The target was a translation elongation factor EFTu-like domain-containing protein, or possibly a single domain of it.

Target sequence: MPEEKIGSVFDYFAKIGVAAVRIEEGTLRVGDTIHIKGHTTDFTQQVTSMQIEKQPVEEAKPGDEVGIKVEDRVRRGDKVYKVIE

Starting nanobody (VHH), numbered sequentially along the chain: QVQLVESGGGLVQTGGSLRLSCAASGRTSSISAMGWFRQAPGKEREFVSSILWTLGNTFYANSVKGRFTISRDNAKNTVYLQMNSLKAEDTAVYYCAATVRFGADIDDPSEYSYWGQGTQVTVSS

Co-folded model of the target and the binder:
């Protein structure tokens, strides 16, 4: 499956199951499929919600720092890829 | 190295309001979350409220939900605690704290490495 690196994880909040992701390239939308990968992390999920400054958003662009609901624990520096197709 | 300075404490009657401020300086880009904790005489420091530095999500102890509001001014690196409908049991020294830890429990004081000196809030009848 082709993938495009779109950003990386810089924080994680277990109480709410949210990863803080810095978007570096491309555009991420609610409904997209992402692959989160690092030394101890490797899973794929759909983006079910995103927020910027605690406000729900449908789209995130390079330079945005977004909260993404995640299905599993992530680590600092984990890479986030958008699955194409 | 983060320095925190609180202000805004004082004496207020039951039902009144106060607004606390906490100005952060130093390496503020490393902050993951900031929070308010309080300590009454003879008691352990307890969680009041916290805010995620970048994402802006807010958290409250059950005893203050609906009465207290935490907010952040990104331009000033300052966190505020608006305290409304104050009660006698809110009397305490209020401390501002910051954590730089990835994935910290934002309501656990042991997760916070940087603390202000505290500001007294006294609620009288």
């Amino acid at each position: 499956m082709p993938e495009e690196k779109i950003g990386s994880v810089f924080d994680y909040f277990a109480k709410i199951g949210v990863a803080a992701v810095r978007i570096e390239e491309g555009t991420l939308r609610v409904g997209d499929t992402i692959h989160i990968k690092g030394h101890t992390t490797d899973f794929t999920q759909q983006v079910t919600s995103m927020q910027i400054e605690k406000q729900p958003v449908e789209e995130a662009k390079p330079g945005d720092e977004v909260g993404i609901k995640v299905e599993d624990r992530v680590r600092r520096g984990d890479k986030v890829y958008k699955v194409i197709e | 190295q983060v320095q925190l300075v609180e202000s805004g404490g004082g004496l207020v009657q039951t039902g009144g309001s106060l607004r606390l401020s906490c100005a952060a300086s130093g390496r503020t880009s490393s902050i993951s979350a900031m929070g308010w904790f309080r300590q009454a005489p003879g008691k352990e420091r307890e969680f009041v409220s916290s805010i995620l530095w970048t994402l802006g999500n807010t958290f409250y102890a059950n005893s203050v939900k609906g009465r207290f509001t935490i907010s952040r001014d990104n331009a000033k690196n300052t966190v505020y605690l608006q305290m409304n409908s104050l009660k006698a049991e809110d009397t305490a020294v209020y401390y501002c704290a910051a954590t730089v830890r990835f994935g910290a429990d934002i309501d656990d004081p042991s997760e916070y490495s940087y603390w202000g000196q505290g500001t007294q809030v006294t609620v009288s009848s």

All structures and outcomes here were predicted by a model rather than measured, and real binding may differ.

## Mutant 1: G103N

G103N, in CDR3, scored far above the starting design. The glycine had made backbone hydrogen bonds to target D11 and Y12. Asparagine kept both, while also resting against Y12 and hydrogen bonding to the backbone of target A14. Binder L55 lost contact with target V66. The gain probably came from adding a compact polar side chain where a target strand runs into a helix, without upsetting the backbone pairing. This mutant became the parent.

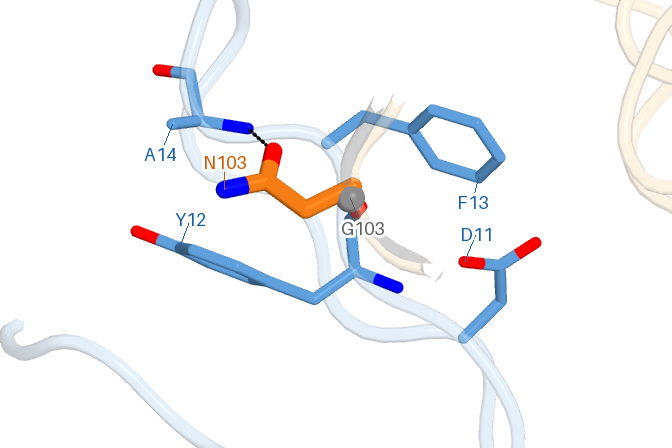
G103N beside target D11, Y12, F13 and A14, with the old residue in gray, the new one in orange and the target's residues in blue. These views use one predicted model apiece and draw its polar contacts as dashes; only those that persist from model to model count as bonds in the text.

## Mutant 2: N57S and F102P

Combining N57S in CDR2 with F102P in CDR3 put the mutant far below the parent, and the model could not place it reliably on the target. N57 had hydrogen bonded to target Q51, and F102 had nestled between the target's V9–Y12 strand and V74–R76 loop. Proline offers much less surface and restricts the backbone, making it a likely culprit, though the two mutations were not separated.

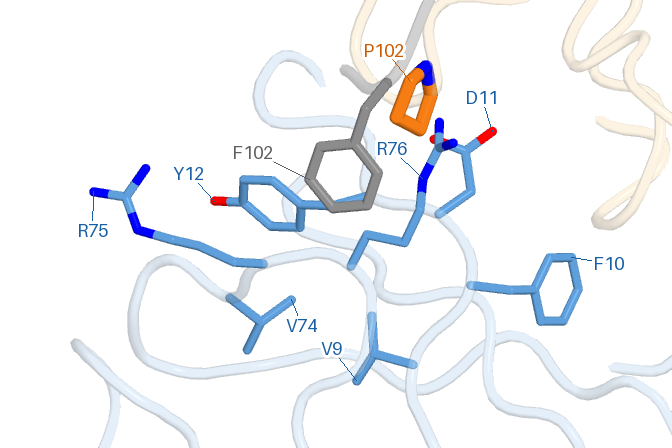
F102P laid onto the parent's pose, with target V9–Y12 and V74–R76.

## Mutant 3: D107W and E111D

The CDR3 pair D107W and E111D scored above the parent. Position 107 traded a salt bridge with target K15 for a tryptophan lying against that lysine, whose long hydrocarbon stem suits an aromatic ring. Position 111 made no lasting target contact with either side chain.

Binder D105 now also leaned on K15 and formed a salt bridge with it, so the lysine still had a charged partner. Binder I106 met target F13, while binder L55 left F13 and regained target V66. This rearrangement may explain the gain, but neither mutation could be credited alone. Both were carried forward.

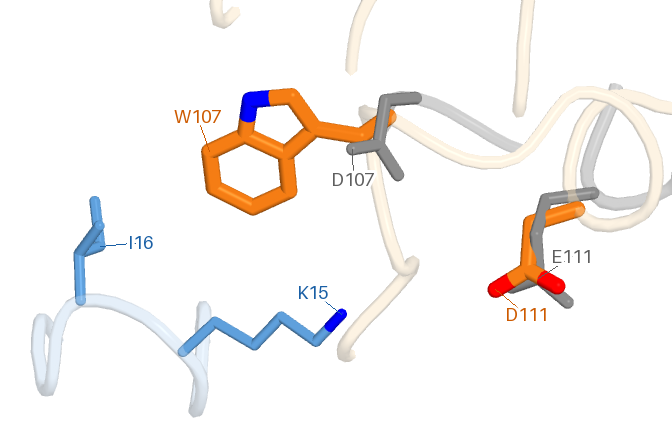
D107W and E111D, shown with target K15 and I16.

## Mutant 4: N57D and N103S

With N57D and N103S, the design fell far below the parent and had no dependable pose. Aspartate put a charge on the binder's partner for target Q51. Serine may have been too short to reproduce the contacts of N103 with target Y12 and A14. Either change could have been responsible.

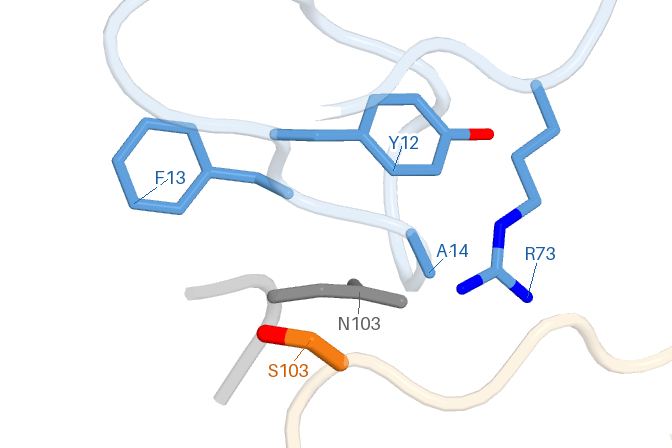
N103S near target Y12, F13, A14 and R73.

## Mutant 5: L55N and N103M

L55N in CDR2, together with N103M, also scored far below the parent, leaving the binding position uncertain. L55 had covered target A20, V66 and G67, a largely nonpolar patch that should suit asparagine poorly. Methionine, meanwhile, lacked the amide with which N103 had engaged the backbone of target A14. Their separate costs remained unknown.

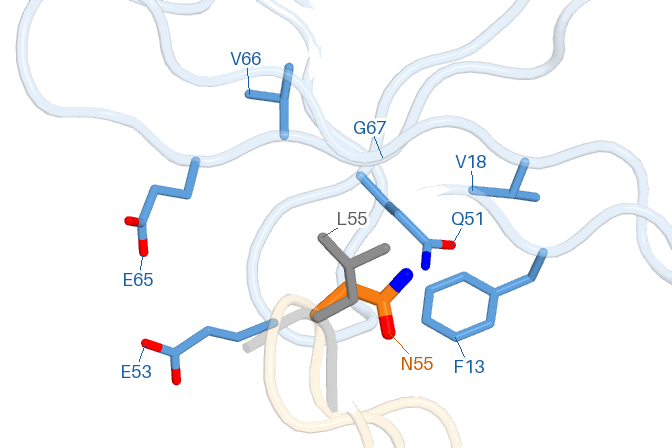
L55N superimposed on the parent's pose, among target F13, V18, Q51, E53 and E65–G67.

## Mutant 6: F102W and D105S

The mutant carrying F102W and D105S, both in CDR3, landed far below the parent. No convincing complex emerged. Tryptophan might have crowded the site between target V9–Y12 and V74–R76, and serine removed the charge paired with target K15. This mutant could not distinguish those explanations.

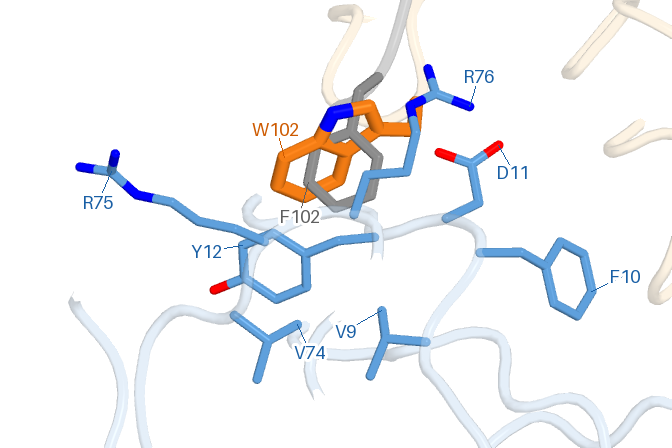
F102W placed on the parent's pose, with target V9–Y12 and V74–R76.

## Mutant 7: N103Y

On its own, N103Y scored far below the parent, and the model no longer settled on a pose. The backbone at 103 had paired directly with target Y12, holding the side chain close to the target. Since glycine and asparagine had both fitted, the tyrosine ring was plausibly too bulky there.

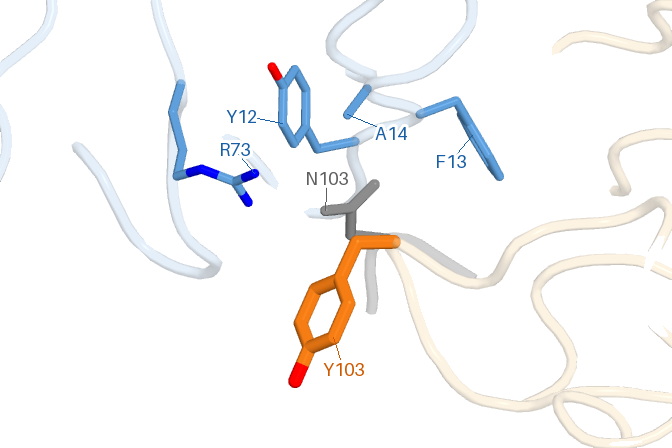
N103Y overlaid on the parent's pose, beside target Y12, F13, A14 and R73.

## Mutant 8: S32W and F102L

S32W in CDR1, paired with F102L, took the design far below the parent, with no trustworthy placement. A large ring replaced the small serine that had hydrogen bonded to target D11. Leucine kept position 102 hydrophobic but lacked the flat face that phenylalanine had set between the target's strand and loop. Both changes may have spoiled the fit.

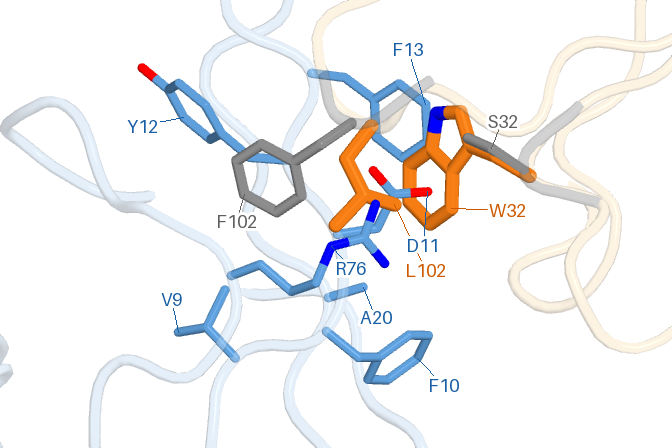
F102L and S32W laid onto the parent's pose, with target V9–F13, A20 and R76.

## Mutant 9: N57T and V100E

N57T with the CDR3 mutation V100E scored far below the parent. The shorter threonine only brushed target Q51, losing the hydrogen bond. Glutamate at 100 stayed at the fringe of target R76, as valine had, and formed no salt bridge despite the opposite charges. The lost bond or the unpaired charge may have contributed, but these small contact changes did not clearly explain so large a drop.

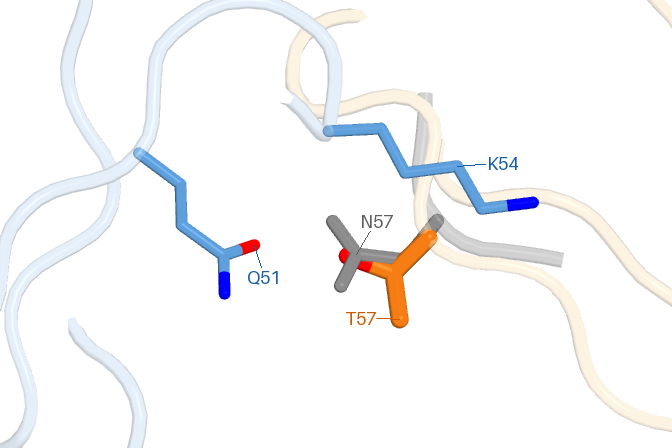
N57T with target Q51 and K54.

## Mutant 10: S32P

The single mutation S32P left the design far below the parent. Proline sat against target D11 and F13, but the serine's hydrogen bond to D11 was gone. Nonpolar contact was apparently a poor substitute for a donor facing that carboxylate, and proline may also have strained CDR1.

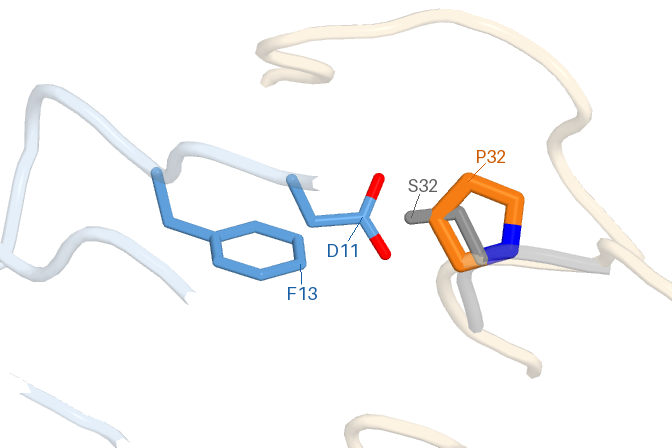
S32P next to target D11 and F13.

## Mutant 11: L55F and N103E

Far below the parent came the pairing of L55F and N103E, whose pose was unresolved. Phenylalanine kept position 55 nonpolar but may have been too large for the patch at target A20, V66 and G67. Glutamate's side chain could not donate a hydrogen bond to the backbone of target A14, as asparagine's could. Neither effect was isolated.

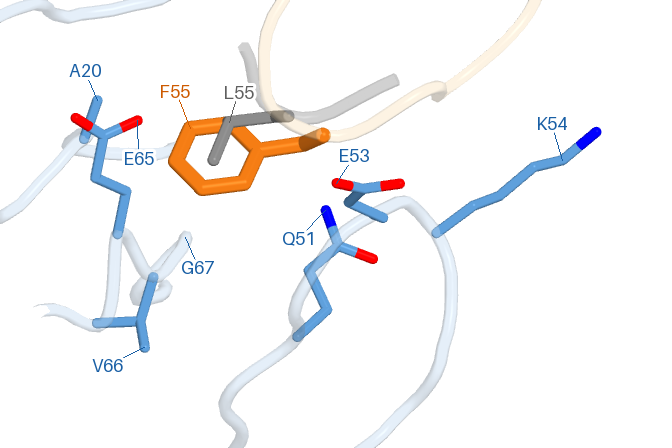
L55F among target A20, Q51, E53, K54 and E65–G67.

## Mutant 12: D105S

D105S alone scored far below the parent and gave no reliable pose. A short, neutral serine could not replace the salt bridge to target K15, which suggested that this charge pair helped hold CDR3 in place. Because this mutation was enough to cause a large loss, mutant 6 said little about tryptophan at 102.

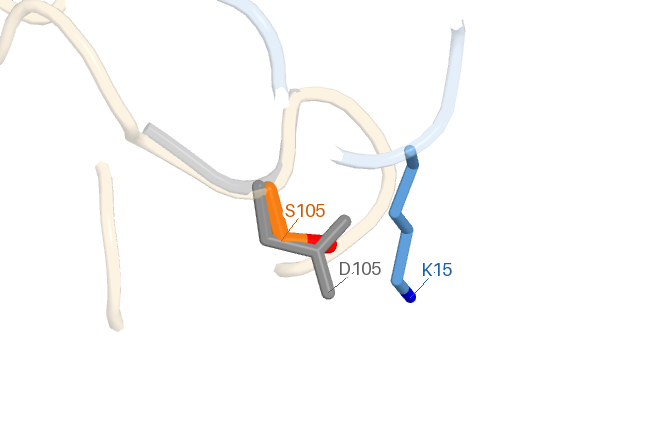
D105S superimposed on the parent's pose, with target K15.

## Mutant 13: L52I and T58G

Two CDR2 mutations, L52I and T58G, scored below the parent. Isoleucine kept the leucine's contact with target F13, while glycine gave up the threonine's faint touch on target K54. Binder T54 also lost contact with target E65. Altered branching at 52 or extra flexibility at 58 may have shifted the loop.

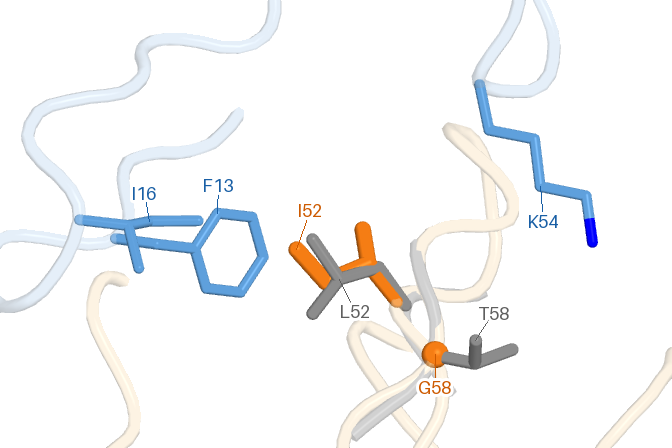
L52I and T58G with target F13, I16 and K54.

## Mutant 14: D105E

Although it conserved the charge, D105E scored far below the parent. Glutamate made no persistent target contact, so the salt bridge to target K15 disappeared. Binder I106 also left target F13, which binder L55 touched instead. Taken with D105S, this implied that the position needed both the charge and the shorter reach of aspartate.

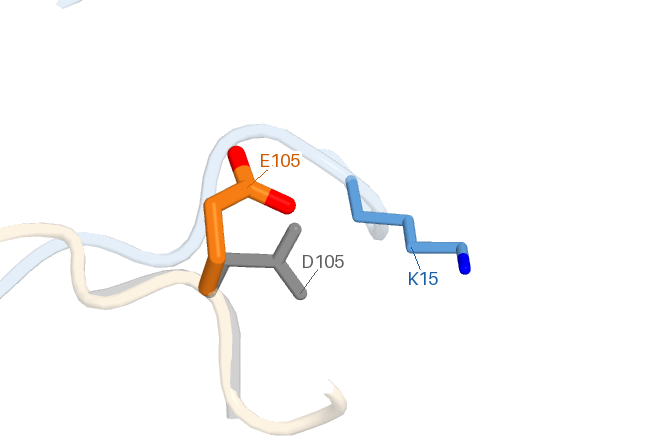
D105E with target K15.

## Mutant 15: N57W and N103W

Introducing N57W and N103W dropped the design far below the parent, and its placement became unreliable. Large rings replaced the amides that had hydrogen bonded to target Q51 and A14. Crowding at 103 would agree with the tyrosine result, although position 57 may have shared the blame.

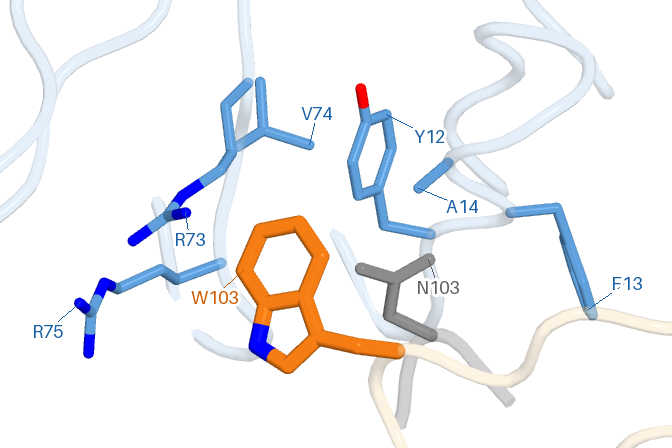
N103W near target Y12–A14 and R73–R75.

## Mutant 16: M34V and G56L

M34V in CDR1 and G56L in CDR2 together scored above the parent. Glycine had only grazed target K54, whereas leucine lay against target E53, presumably along the nonpolar part of its side chain. Neither residue at 34 made sustained target contact, so any effect there was probably indirect. The added surface at 56 offered a plausible explanation, but it was not tested alone. Both mutations entered the parent.

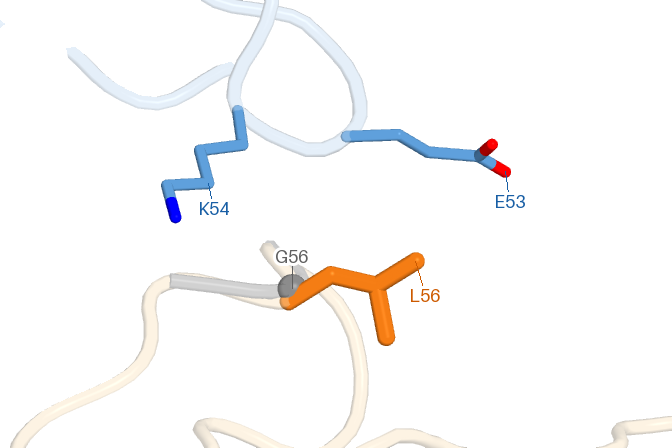
G56L beside target E53 and K54.

## Mutant 17: S32P and V100Q

Against the updated parent, S32P with V100Q scored far below. Proline again exchanged the hydrogen bond to target D11 for contact with D11 and F13, and glutamine remained marginal to target R76. The earlier result for S32P alone suggested that proline could account for the loss, leaving the effect of V100Q unclear.

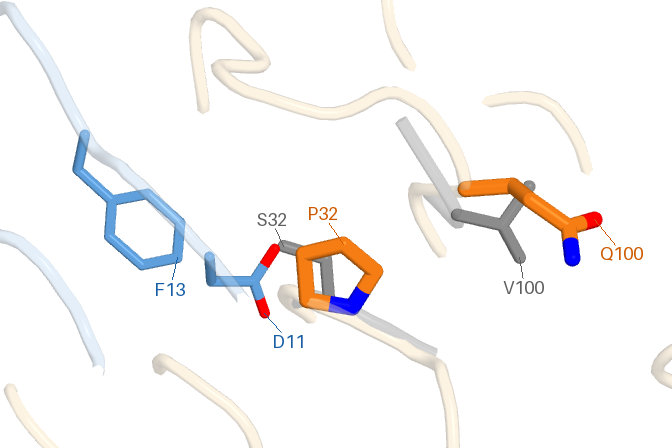
S32P and V100Q, shown with target D11 and F13.

## The resulting design

Mutant 16 was the best overall. It carried M34V, G56L, G103N, D107W and E111D, scored far above the starting design and had a confidently predicted interface.

Final sequence: QVQLVESGGGLVQTGGSLRLSCAASGRTSSISAVGWFRQAPGKEREFVSSILWTLLNTFYANSVKGRFTISRDNAKNTVYLQMNSLKAEDTAVYYCAATVRFNADIWDPSDYSYWGQGTQVTVSS

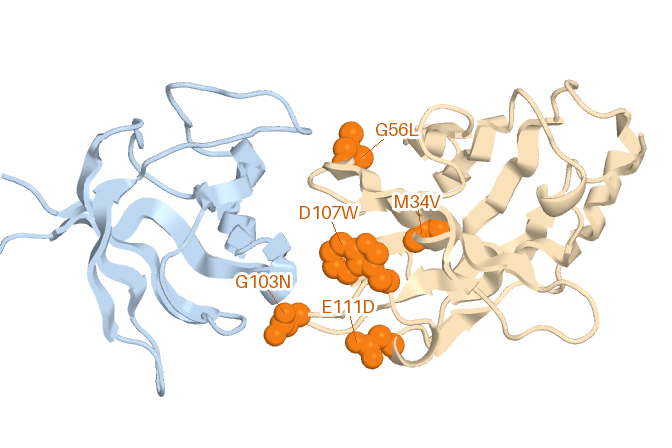
The whole final complex, with the target in pale blue, the binder in pale orange and side chains that differ from the start as orange spheres.

## What the target wants

The predictions favored a CDR3 fitted closely to the target's V9–F13 strand and the helix after it. Binder F102 filled the site between that strand and target V74–R76, though its replacements were only tried alongside other mutations. Position 103 did best with asparagine, pairing with the backbone of target Y12 and hydrogen bonding to that of A14. Target K15 was best served by aspartate at binder 105, with W107 alongside.

CDR1 did best with a small hydrogen bond donor, S32, facing target D11. Much of the remaining contact was nonpolar: binder L52 and I106 on target F13, binder F59 on target I16, binder L55 on target A20, V66 and G67, and binder L56 on target E53. Binder T54 lay against target F10 and E65, and the L55 backbone paired with that of target K54. Every mutant altering binder N57 did poorly, but all carried a second mutation, and its bond to target Q51 was not among the final contacts, so its importance remained uncertain.

The predictions argued most clearly against proline at binder 32, a bulky ring at 103, and removing or lengthening the acidic side chain at 105. They favored preserving those close polar contacts and, more tentatively, adding hydrophobic surface at positions such as 56 and 107.